# Mutations in a minibinder against an HTH cro/C1-type domain-containing protein

A valine at the start of a helix was the most distinctive residue of the site on the target, an HTH cro/C1-type domain-containing protein. The starting design, a 73-residue minibinder, rested its second and third helices against this valine and hydrogen-bonded to its backbone from a loop.

Target sequence: MDIGSRLQSVRTGKGLSQRELAKRVGVTNSTISLIEQNKVSPSVSSLKKVLDGIPISLADFFTLDMDNDSQDGPFYSADDLPDLGNNDIHYFLVGKRRGARQMCILREVMPPGSDTGETMLAHDGEEGGVIVQGQVEITVGDRIRVLGPGEAYYFESRTPHRFRNVGSEPAILVSASTPPTF

Starting binder sequence: SRRAMRRAQKRLERREASAQEVYHIFLAYLDAPGIHSRRGRKRMIREALDMLEEVIAREEIRVANGLPDDDDQ

Modelled complex:
């Protein structure tokens, strides 16, 4: 949304005509109209004078609708993914919407020494993943292996499983599971 | 971060920037790569705009006391 369209939206939302706003701030009707049509590009100072007539702060005016683009997808920045982990392993969820997905895709960060626990995980479905950085010891049933970058796993989730970072550096992996556990 | 946003605000204060230029700068910051969330970046943008509004208010007081305004750029 451009500055002119924002001004029109905010002005009409307050029930003000262009004439009423112009009168409040001491400018001509045509000044408001030209700004709203994007035919004049006001300075921030000139815009503030107009916004004072509504009134609305610069912060509120410029940040209208800034939240909505990244929340719906389909693209997410790294810092938009919610962390579903606790104090130890980080589970950054792709897609955010609970219950609307058929897959659970996580970017997982395992600090050194982190461990899913001696009571092994087991649940319906299947899961797999790829190690991106570091090393992860993965136990699936009675099989154990340390995987490094580029190596992968895939198993039925009913098989007891455990993930540990036995290295000295953070481990990063991308995992997928179905049905979603989050 | 807050430091980066304060530096951007100071550059804009050297001359009265157009509202459209300020908007584009904040959109570029909002979409920039980095560790901060979009919500965190929005908060930093709001803080910078609040500070800019205070600067503008001080300038309006200076003009009301008979000092000349800066020209638009």
């Amino acid at each position: 949304m451009d500055i002119g369209s924002r001004l029109q939206s905010v002005r009409t939302g307050k029930g003000l005509s262009q004439r009423e706003l112009a009168k409040r701030v001491g400018v001509t009707n045509s000044t408001i109209s030209l700004i709203e049509q994007n035919k004049v590009s006001p300075s921030v100072s000139s815009l503030k004078k107009v916004l004072d007539g509504i009134p609305i702060s610069l912060a509120d005016f410029f940040t209208l609708d800034m939240d909505n683009d990244s929340q719906d997808g389909p693209f997410y920045s790294a810092d938009d993914l919610p962390d579903l982990g606790n104090n130890d392993i980080h589970y950054f969820l792709v897609g955010k919407r609970r219950g609307a997905r058929q897959m659970c895709i996580l970017r997982e960060v395992m600090p050194p020494g982190s461990d899913t626990g001696e009571t092994m995980l087991a649940h319906d479905g299947e899961e797999g993943g790829v190690i991106v950085q570091g090393q992860v010891e993965i136990t699936v049933g009675d099989r154990i292996r340390v995987l490094g970058p580029g190596e992968a796993y895939y198993f039925e989730s009913r098989t007891p499983h455990r993930f540990r970072n036995v290295g000295s550096e953070p481990a990063i992996l991308v995992s997928a599971s179905t049905p979603p556990t989050f | 971060s807050r430091r980066a946003m304060r530096r951007a605000q100071k550059r804009l204060e050297r001359r009265e920037a157009s509202a459209q230029e300020v908007y584009h700068i904040f959109l570029a910051y909002l979409d920039a790569p980095g560790i901060h969330s979009r919500r965190g970046r929005k908060r930093m943008i709001r803080e910078a705009l609040d500070m800019l509004e205070e600067v503008i208010a001080r300038e309006e007081i200076r003009v009301a006391n008979g000092l000349p305004d800066d020209d638009d750029q």

Structures and outcomes alike were computed rather than measured, with each effect judged by comparing how predicted interfaces scored. Every step mutated the template, meaning the best binder up to that point, so mutated positions always belong to the binder.

## Step 1: A to E at position 19

A19, in the binder's second helix, was mutated to E. The alanine made a backbone-to-backbone hydrogen bond with target P42 and sat against target P42, V44 and L47.

The variant scored below the template and was set aside. It could not be placed on the target with confidence. A long, charged side chain probably fitted poorly into the small nonpolar space occupied by alanine's methyl group.

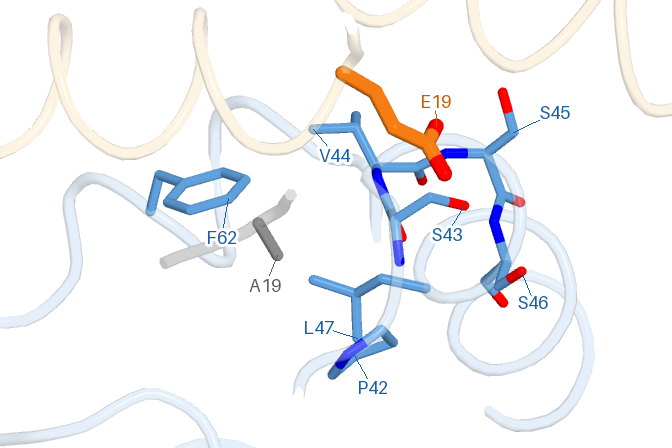
A to E at position 19, overlaid on the template's pose near target P42, V44 and L47, with the old side chain gray, the new one orange and target residues blue. Here and below, any dashes link polar atoms that lie close in one sampled model; some don't hold up in repeat predictions, and the text doesn't count them.

## Step 2: A to L at position 57

L replaced A57, a residue of the binder's third helix that had no consistent contact with the target.

The score was about level with that of the template, which was retained. Leucine found no lasting partner either, and binder I45 lost its contact with target M66. The position seemed too far from the target for extra nonpolar surface to help.

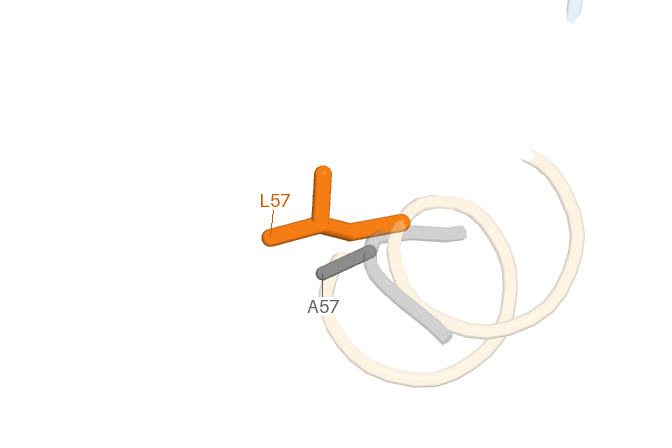
A to L at position 57, with no target residue near enough to be drawn.

## Step 3: E to K at position 16

The charge of binder loop residue E16 was reversed by mutation to K. The glutamate lay against target S43 and S45 and hydrogen-bonded to the latter.

This made no appreciable difference to the score, and E16 stayed. Lysine only grazed target S43, while binder S37 lost contact with target D79. Neither the negative charge nor the hydrogen bond appeared to contribute much.

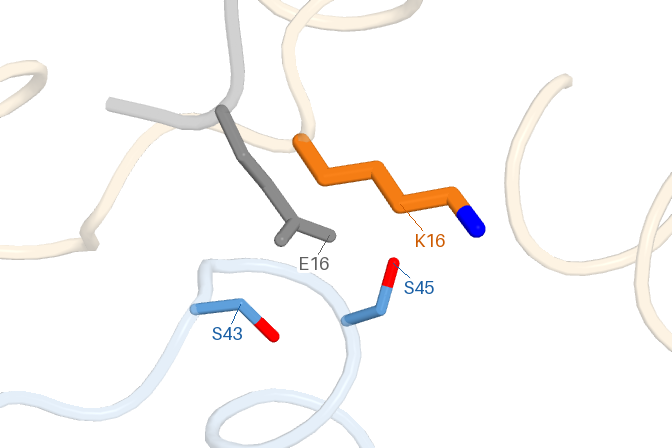
E to K at position 16, beside target S43 and S45.

## Step 4: A to H at position 17

In the same loop, A17 was changed to H. Its backbone was hydrogen-bonded to the backbone of target V44.

The variant scored on a par with the template and was not adopted. Histidine kept the bond, although binder Y23 lost its own to the backbone of target M1. A main-chain contact depends little on the side chain, which may explain the tolerance.

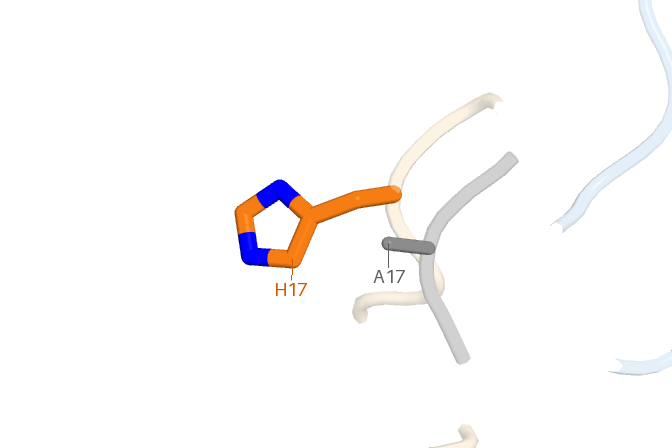
A to H at position 17, shown without target residues because none was close enough to draw.

## Step 5: V to I at position 22 and L to F at position 30

Two nonpolar residues of the binder's second helix were enlarged, V22 to I and L30 to F. The valine touched target V44, and the leucine touched target M66.

Together the mutations scored below the template, and both were dropped. No reliable arrangement of the complex emerged. The added bulk may have disturbed the seating of the helix, but the effect could not be assigned to either mutation.

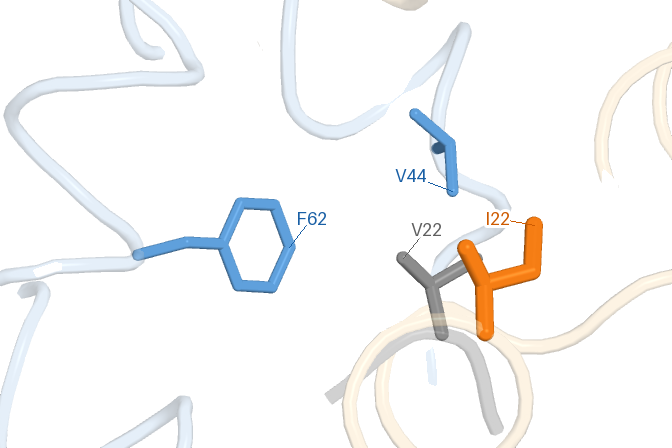
V to I at position 22, overlaid on the template's pose near target V44 and F62.

## Step 6: I to L at position 45 and L to Y at position 49

In the binder's third helix, I45 became L and L49 became Y. The isoleucine rested on target M66, while the leucine covered a patch formed by target L58, A59 and F62.

This pair scored far above the template and was carried forward. Binder L45 now met target T63, and Y49 covered the same patch as its predecessor. The hydrogen bond to the backbone of target M1 passed from binder Y23 to binder Q20, and Y23 also lost its contacts with target I3 and R6. A broad aromatic ring plausibly filled the nonpolar patch more fully than leucine had, although neither mutation was tested alone.

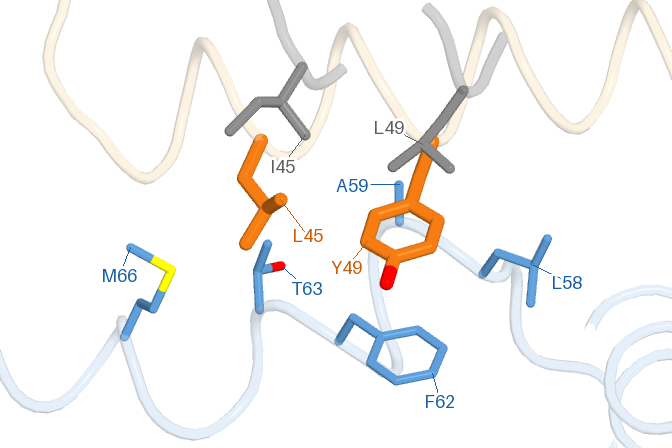
L to Y at position 49 and I to L at position 45, with target L58, A59, F62, T63 and M66.

## Step 7: Y to N at position 23 and R to E at position 46

Binder Y23, which lay against target M1 and F62, was mutated to N, and binder R46 to E. The arginine touched target A59 and T63, hydrogen-bonded to that threonine and formed a salt bridge with target D60.

The score fell far below that of the template, so neither mutation was kept. The binder shifted, with N23 touching only target F62 and E46 bringing a negative charge close to target D60. Binder Q20 lost its hydrogen bond to target M1, and binder K42 its salt bridge to target D67. Charge repulsion and the loss of aromatic surface were both likely contributors.

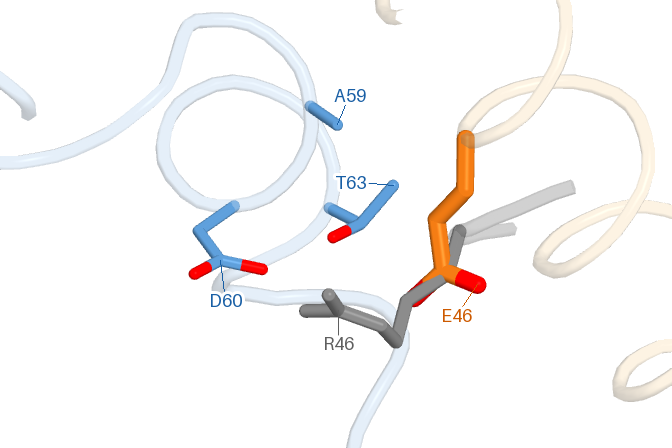
R to E at position 46, next to target A59, D60 and T63.

## Step 8: A to V at position 19

V was substituted for binder A19, which in this template touched target L47 and held its backbone hydrogen bond with target P42.

The variant scored far below the template and was discarded. The prediction no longer settled on a position for the binder. Since valine is nonpolar, like the neighboring target side chains, the likely problem was size: its branch next to the backbone may have prevented the two main chains from approaching.

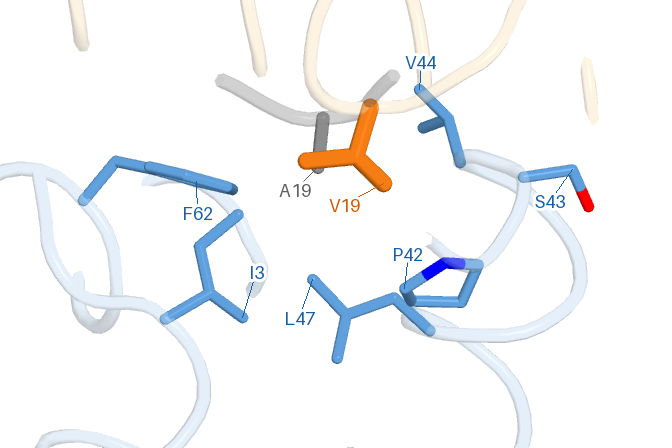
A to V at position 19, among target I3, P42, V44, L47 and F62.

## Step 9: R to W at position 41

R41, in the binder's third helix, was mutated to W. The arginine made only glancing contact with target M66.

Tryptophan put the design far below the template, and R41 was retained. The binder's placement became uncertain. The arginine's marginal contact did not explain so large an effect, though a rigid, bulky ring could have crowded the interface or the binder's own fold.

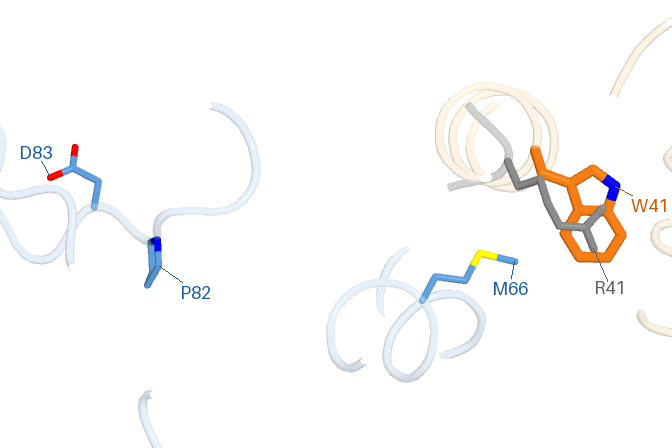
R to W at position 41, with target M66, P82 and D83.

## Step 10: S to H at position 18 and D to H at position 31

Histidine replaced both S18 and D31 of the binder. The loop serine lightly brushed target S41, P42, S43 and V44, whereas the aspartate, in the second helix, had no regular target partner.

The double mutant scored far below the template and was rejected. It yielded no dependable model of the complex. A ring at position 18 might have crowded the closely approaching backbones, but an effect of position 31 could not be excluded.

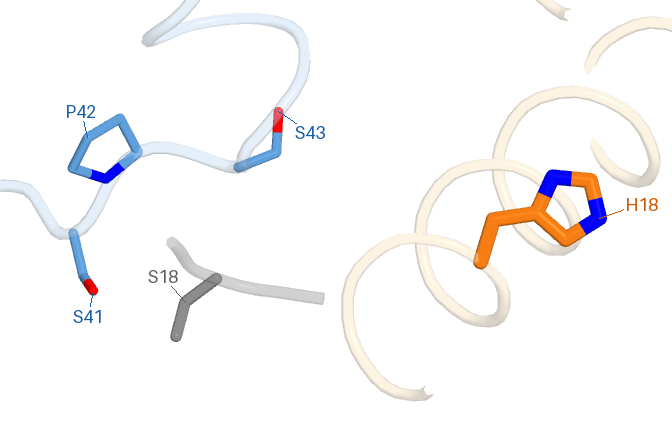
S to H at position 18, overlaid on the template's pose beside target S41, P42 and S43.

## Step 11: Y to M at position 23 and I to E at position 56

Binder Y23 was changed to M and binder I56 to E. The tyrosine contacted target M1 and F62, and the isoleucine contacted target V44 and K48.

With a score far below the template's, the variant went no further. Its binding geometry was unresolved. Glutamate could in principle have paired with target K48, but it would also have put a charge against target V44. That cost, the removal of the ring at position 23, or both may have been responsible.

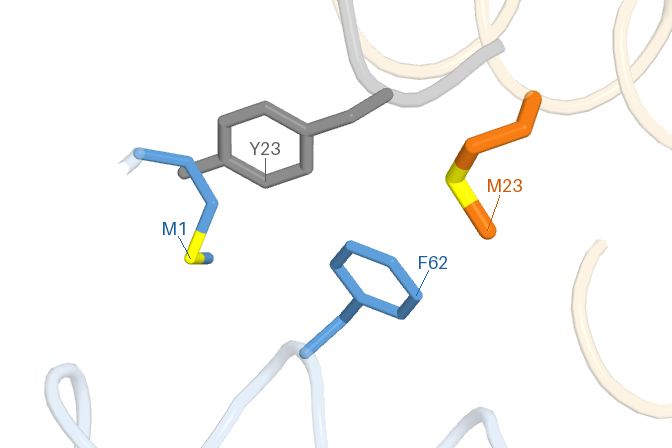
Y to M at position 23, overlaid on the template's pose near target M1 and F62.

## Step 12: V to Y at position 22 and P to I at position 33

In the binder's second helix, V22 became Y and P33 became I. The valine leaned on target V44, and the proline made no persistent target contact.

The score was essentially unchanged, and the template stood. Y22 still touched target V44, and I33 found no steady partner. Binder S18 gained contact with target S41, binder L45 moved from target T63 to M66, and binder A17 lost its backbone bond to target V44. Position 22 apparently had room for a ring, so size alone there was an unlikely explanation for step 5.

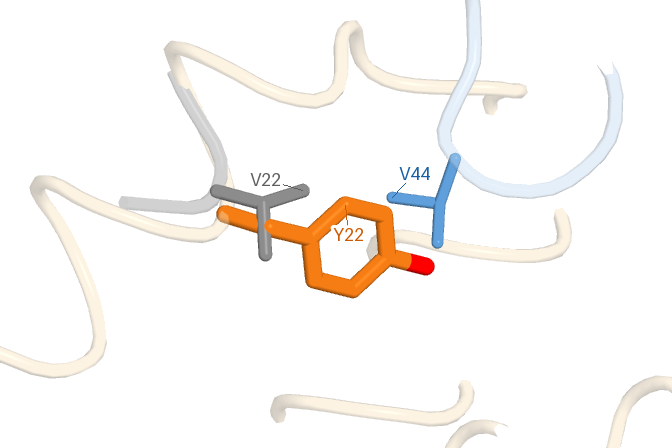
V to Y at position 22, against target V44.

## Step 13: Y to E at position 49

Binder Y49, which covered target L58, A59 and F62, was mutated to E.

This single change scored far below the template, and tyrosine stayed. The binder could no longer be positioned reliably. Burying a carboxylate means stripping away its water, and these nonpolar target side chains offered nothing in return, which probably explained why the position accepted leucine or tyrosine but not glutamate.

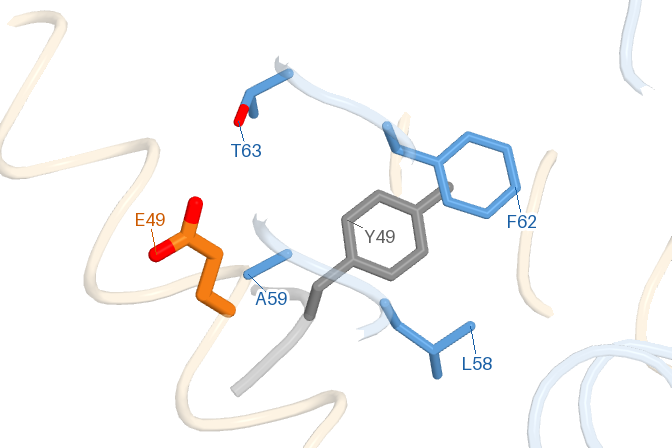
Y to E at position 49, overlaid on the template's pose near target L58, A59, F62 and T63.

## Step 14: E to V at position 16

V replaced binder E16, which in this template only skimmed target S43.

The variant scored below the template and was not kept. Valine made the same faint contact, while binder R38 gained a salt bridge with target D80 and binder L45 gained contact with target M66. These contacts did not account for the decline. Given that lysine had been tolerated on the earlier template, this loop position may have preferred a flexible polar residue to a branched nonpolar one.

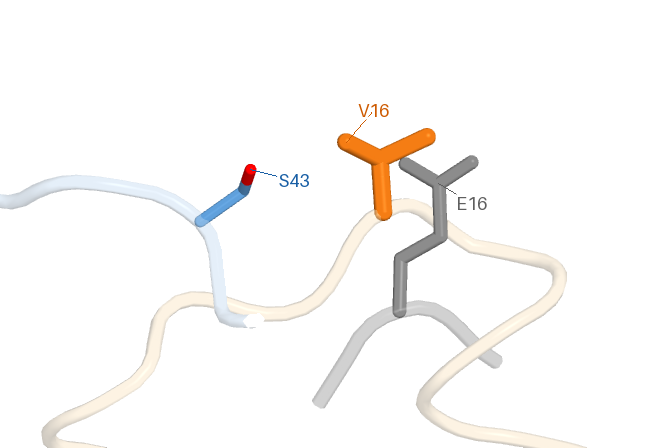
E to V at position 16, beside target S43.

## Step 15: E to V at position 13

E13, in the binder's first helix, was mutated to V. The glutamate formed a hydrogen bond with target S45.

The result scored far above the template and took its place. Valine made only slight contact with target S45, so no new interaction explained the gain. An exposed hydrogen bond is often worth little because water competes for it, and removing a charge from the rim of the interface may have mattered more.

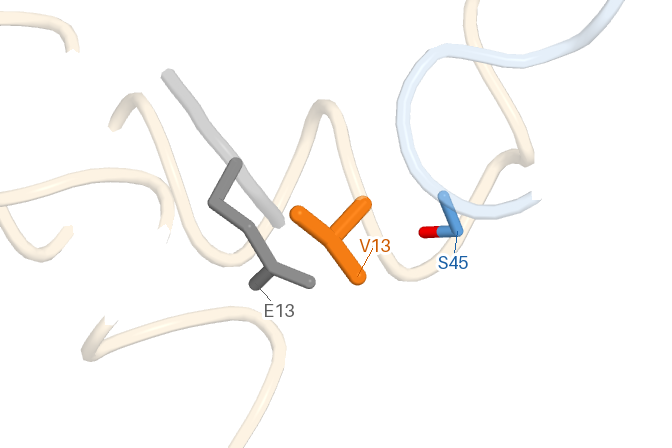
E to V at position 13, near target S45.

## Step 16: L to D at position 52

D was introduced in place of L52, which reached from the binder's third helix to target V44 and L58.

Aspartate scored far below the template and was discarded. No trustworthy placement of the binder was obtained. The short, charged side chain probably could not bridge the nonpolar target residues as leucine had, and its low helix propensity may have added to the cost.

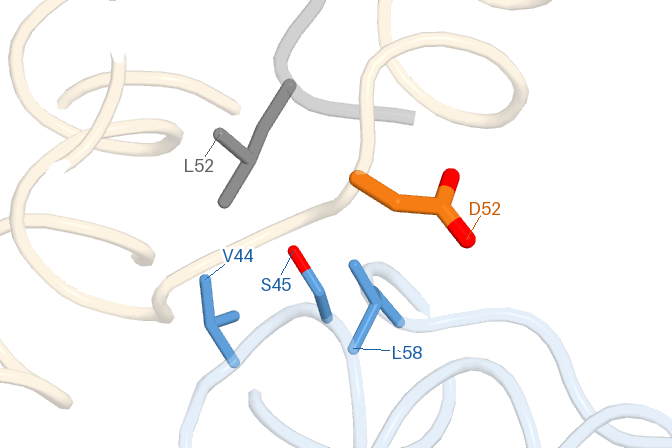
L to D at position 52, overlaid on the template's pose near target V44, S45 and L58.

## Step 17: A to S at position 19

Binder A19 was changed to S. The alanine nestled against target V44 and L47 and shared a backbone hydrogen bond with target P42.

Serine scored about the same as the template, so alanine remained. The backbone bond and the contact with target L47 persisted, and serine added hydrogen bonds to the backbone of target P42, S43 and V44. Binder K42 also gained one to the backbone of target M66. The new bonds perhaps only repaid the cost of burying a hydroxyl. Alongside the glutamate and valine variants, this suggested that position 19 chiefly needed to be small.

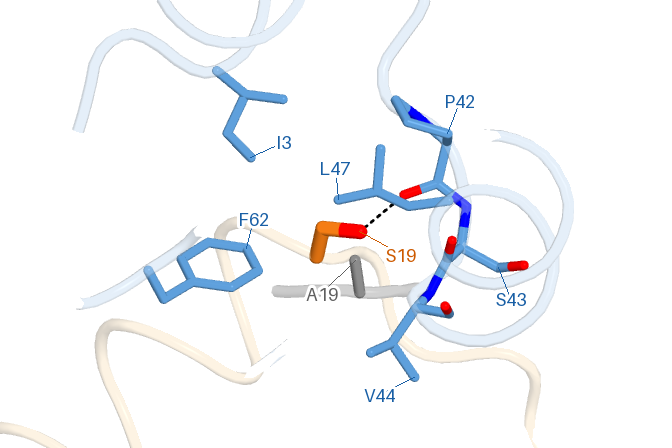
A to S at position 19, with target P42, S43, V44 and L47.

## Step 18: P to Q at position 33

Q replaced P33, a residue of the binder's second helix with no stable target contact.

The variant scored above the template and was adopted. Glutamine did not engage the target either, and binder L45 lost contact with target T63, so the contacts left the gain unexplained. Glutamine may have suited this part of the helix better than proline. Removing proline was not necessarily sufficient, since isoleucine, paired with another mutation in step 12, had brought no benefit.

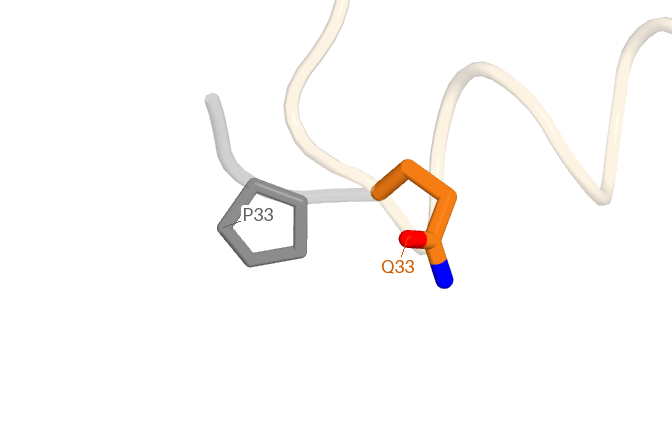
P to Q at position 33, with no target residue within drawing distance.

## The final design and the preferences of the target

The best design came from step 18 and scored far above the start. It carried E to V at position 13, P to Q at position 33, I to L at position 45 and L to Y at position 49, and its interface was predicted with confidence.

Final binder sequence: SRRAMRRAQKRLVRREASAQEVYHIFLAYLDAQGIHSRRGRKRMLREAYDMLEEVIAREEIRVANGLPDDDDQ

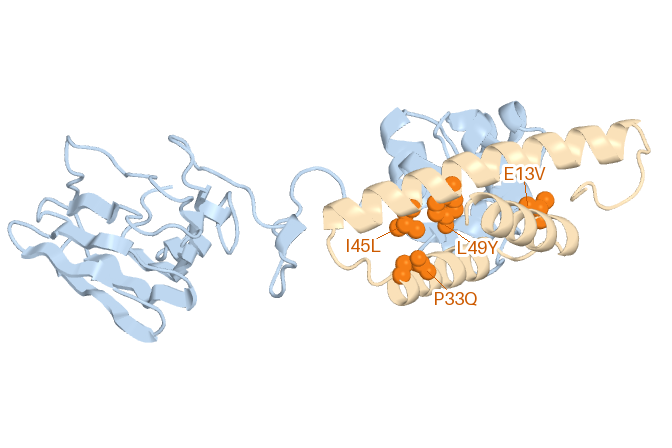
The whole final complex, with the target pale blue, the binder pale orange and the side chains that differ from the start as orange spheres.

The predictions favored a nonpolar center, with binder Y49 on target L58, A59 and F62, binder L52 between target V44 and L58, and binder V22 and I56 around target V44. Binder Y23 extended this surface to target M1 and F62. Support for Y23 and I56, and for Y49 and L45 over the starting residues, came only from paired mutations. Beside this center, the backbones of binder positions 17 and 19 bonded to target V44 and P42, and position 19 did best with a side chain as small as alanine or serine.

At the edge, the favored designs kept positive binder residues, R46 and K42, opposite target D60 and D67. They also had valine rather than glutamate at position 13 and glutamine rather than proline at position 33, for reasons the contacts did not reveal. The predictions argued against acidic residues at positions 19, 49 and 52, valine at 16 or 19, and tryptophan at 41. With less certainty, they also disfavored acidic residues at 46 and 56 and a bulky one at 18.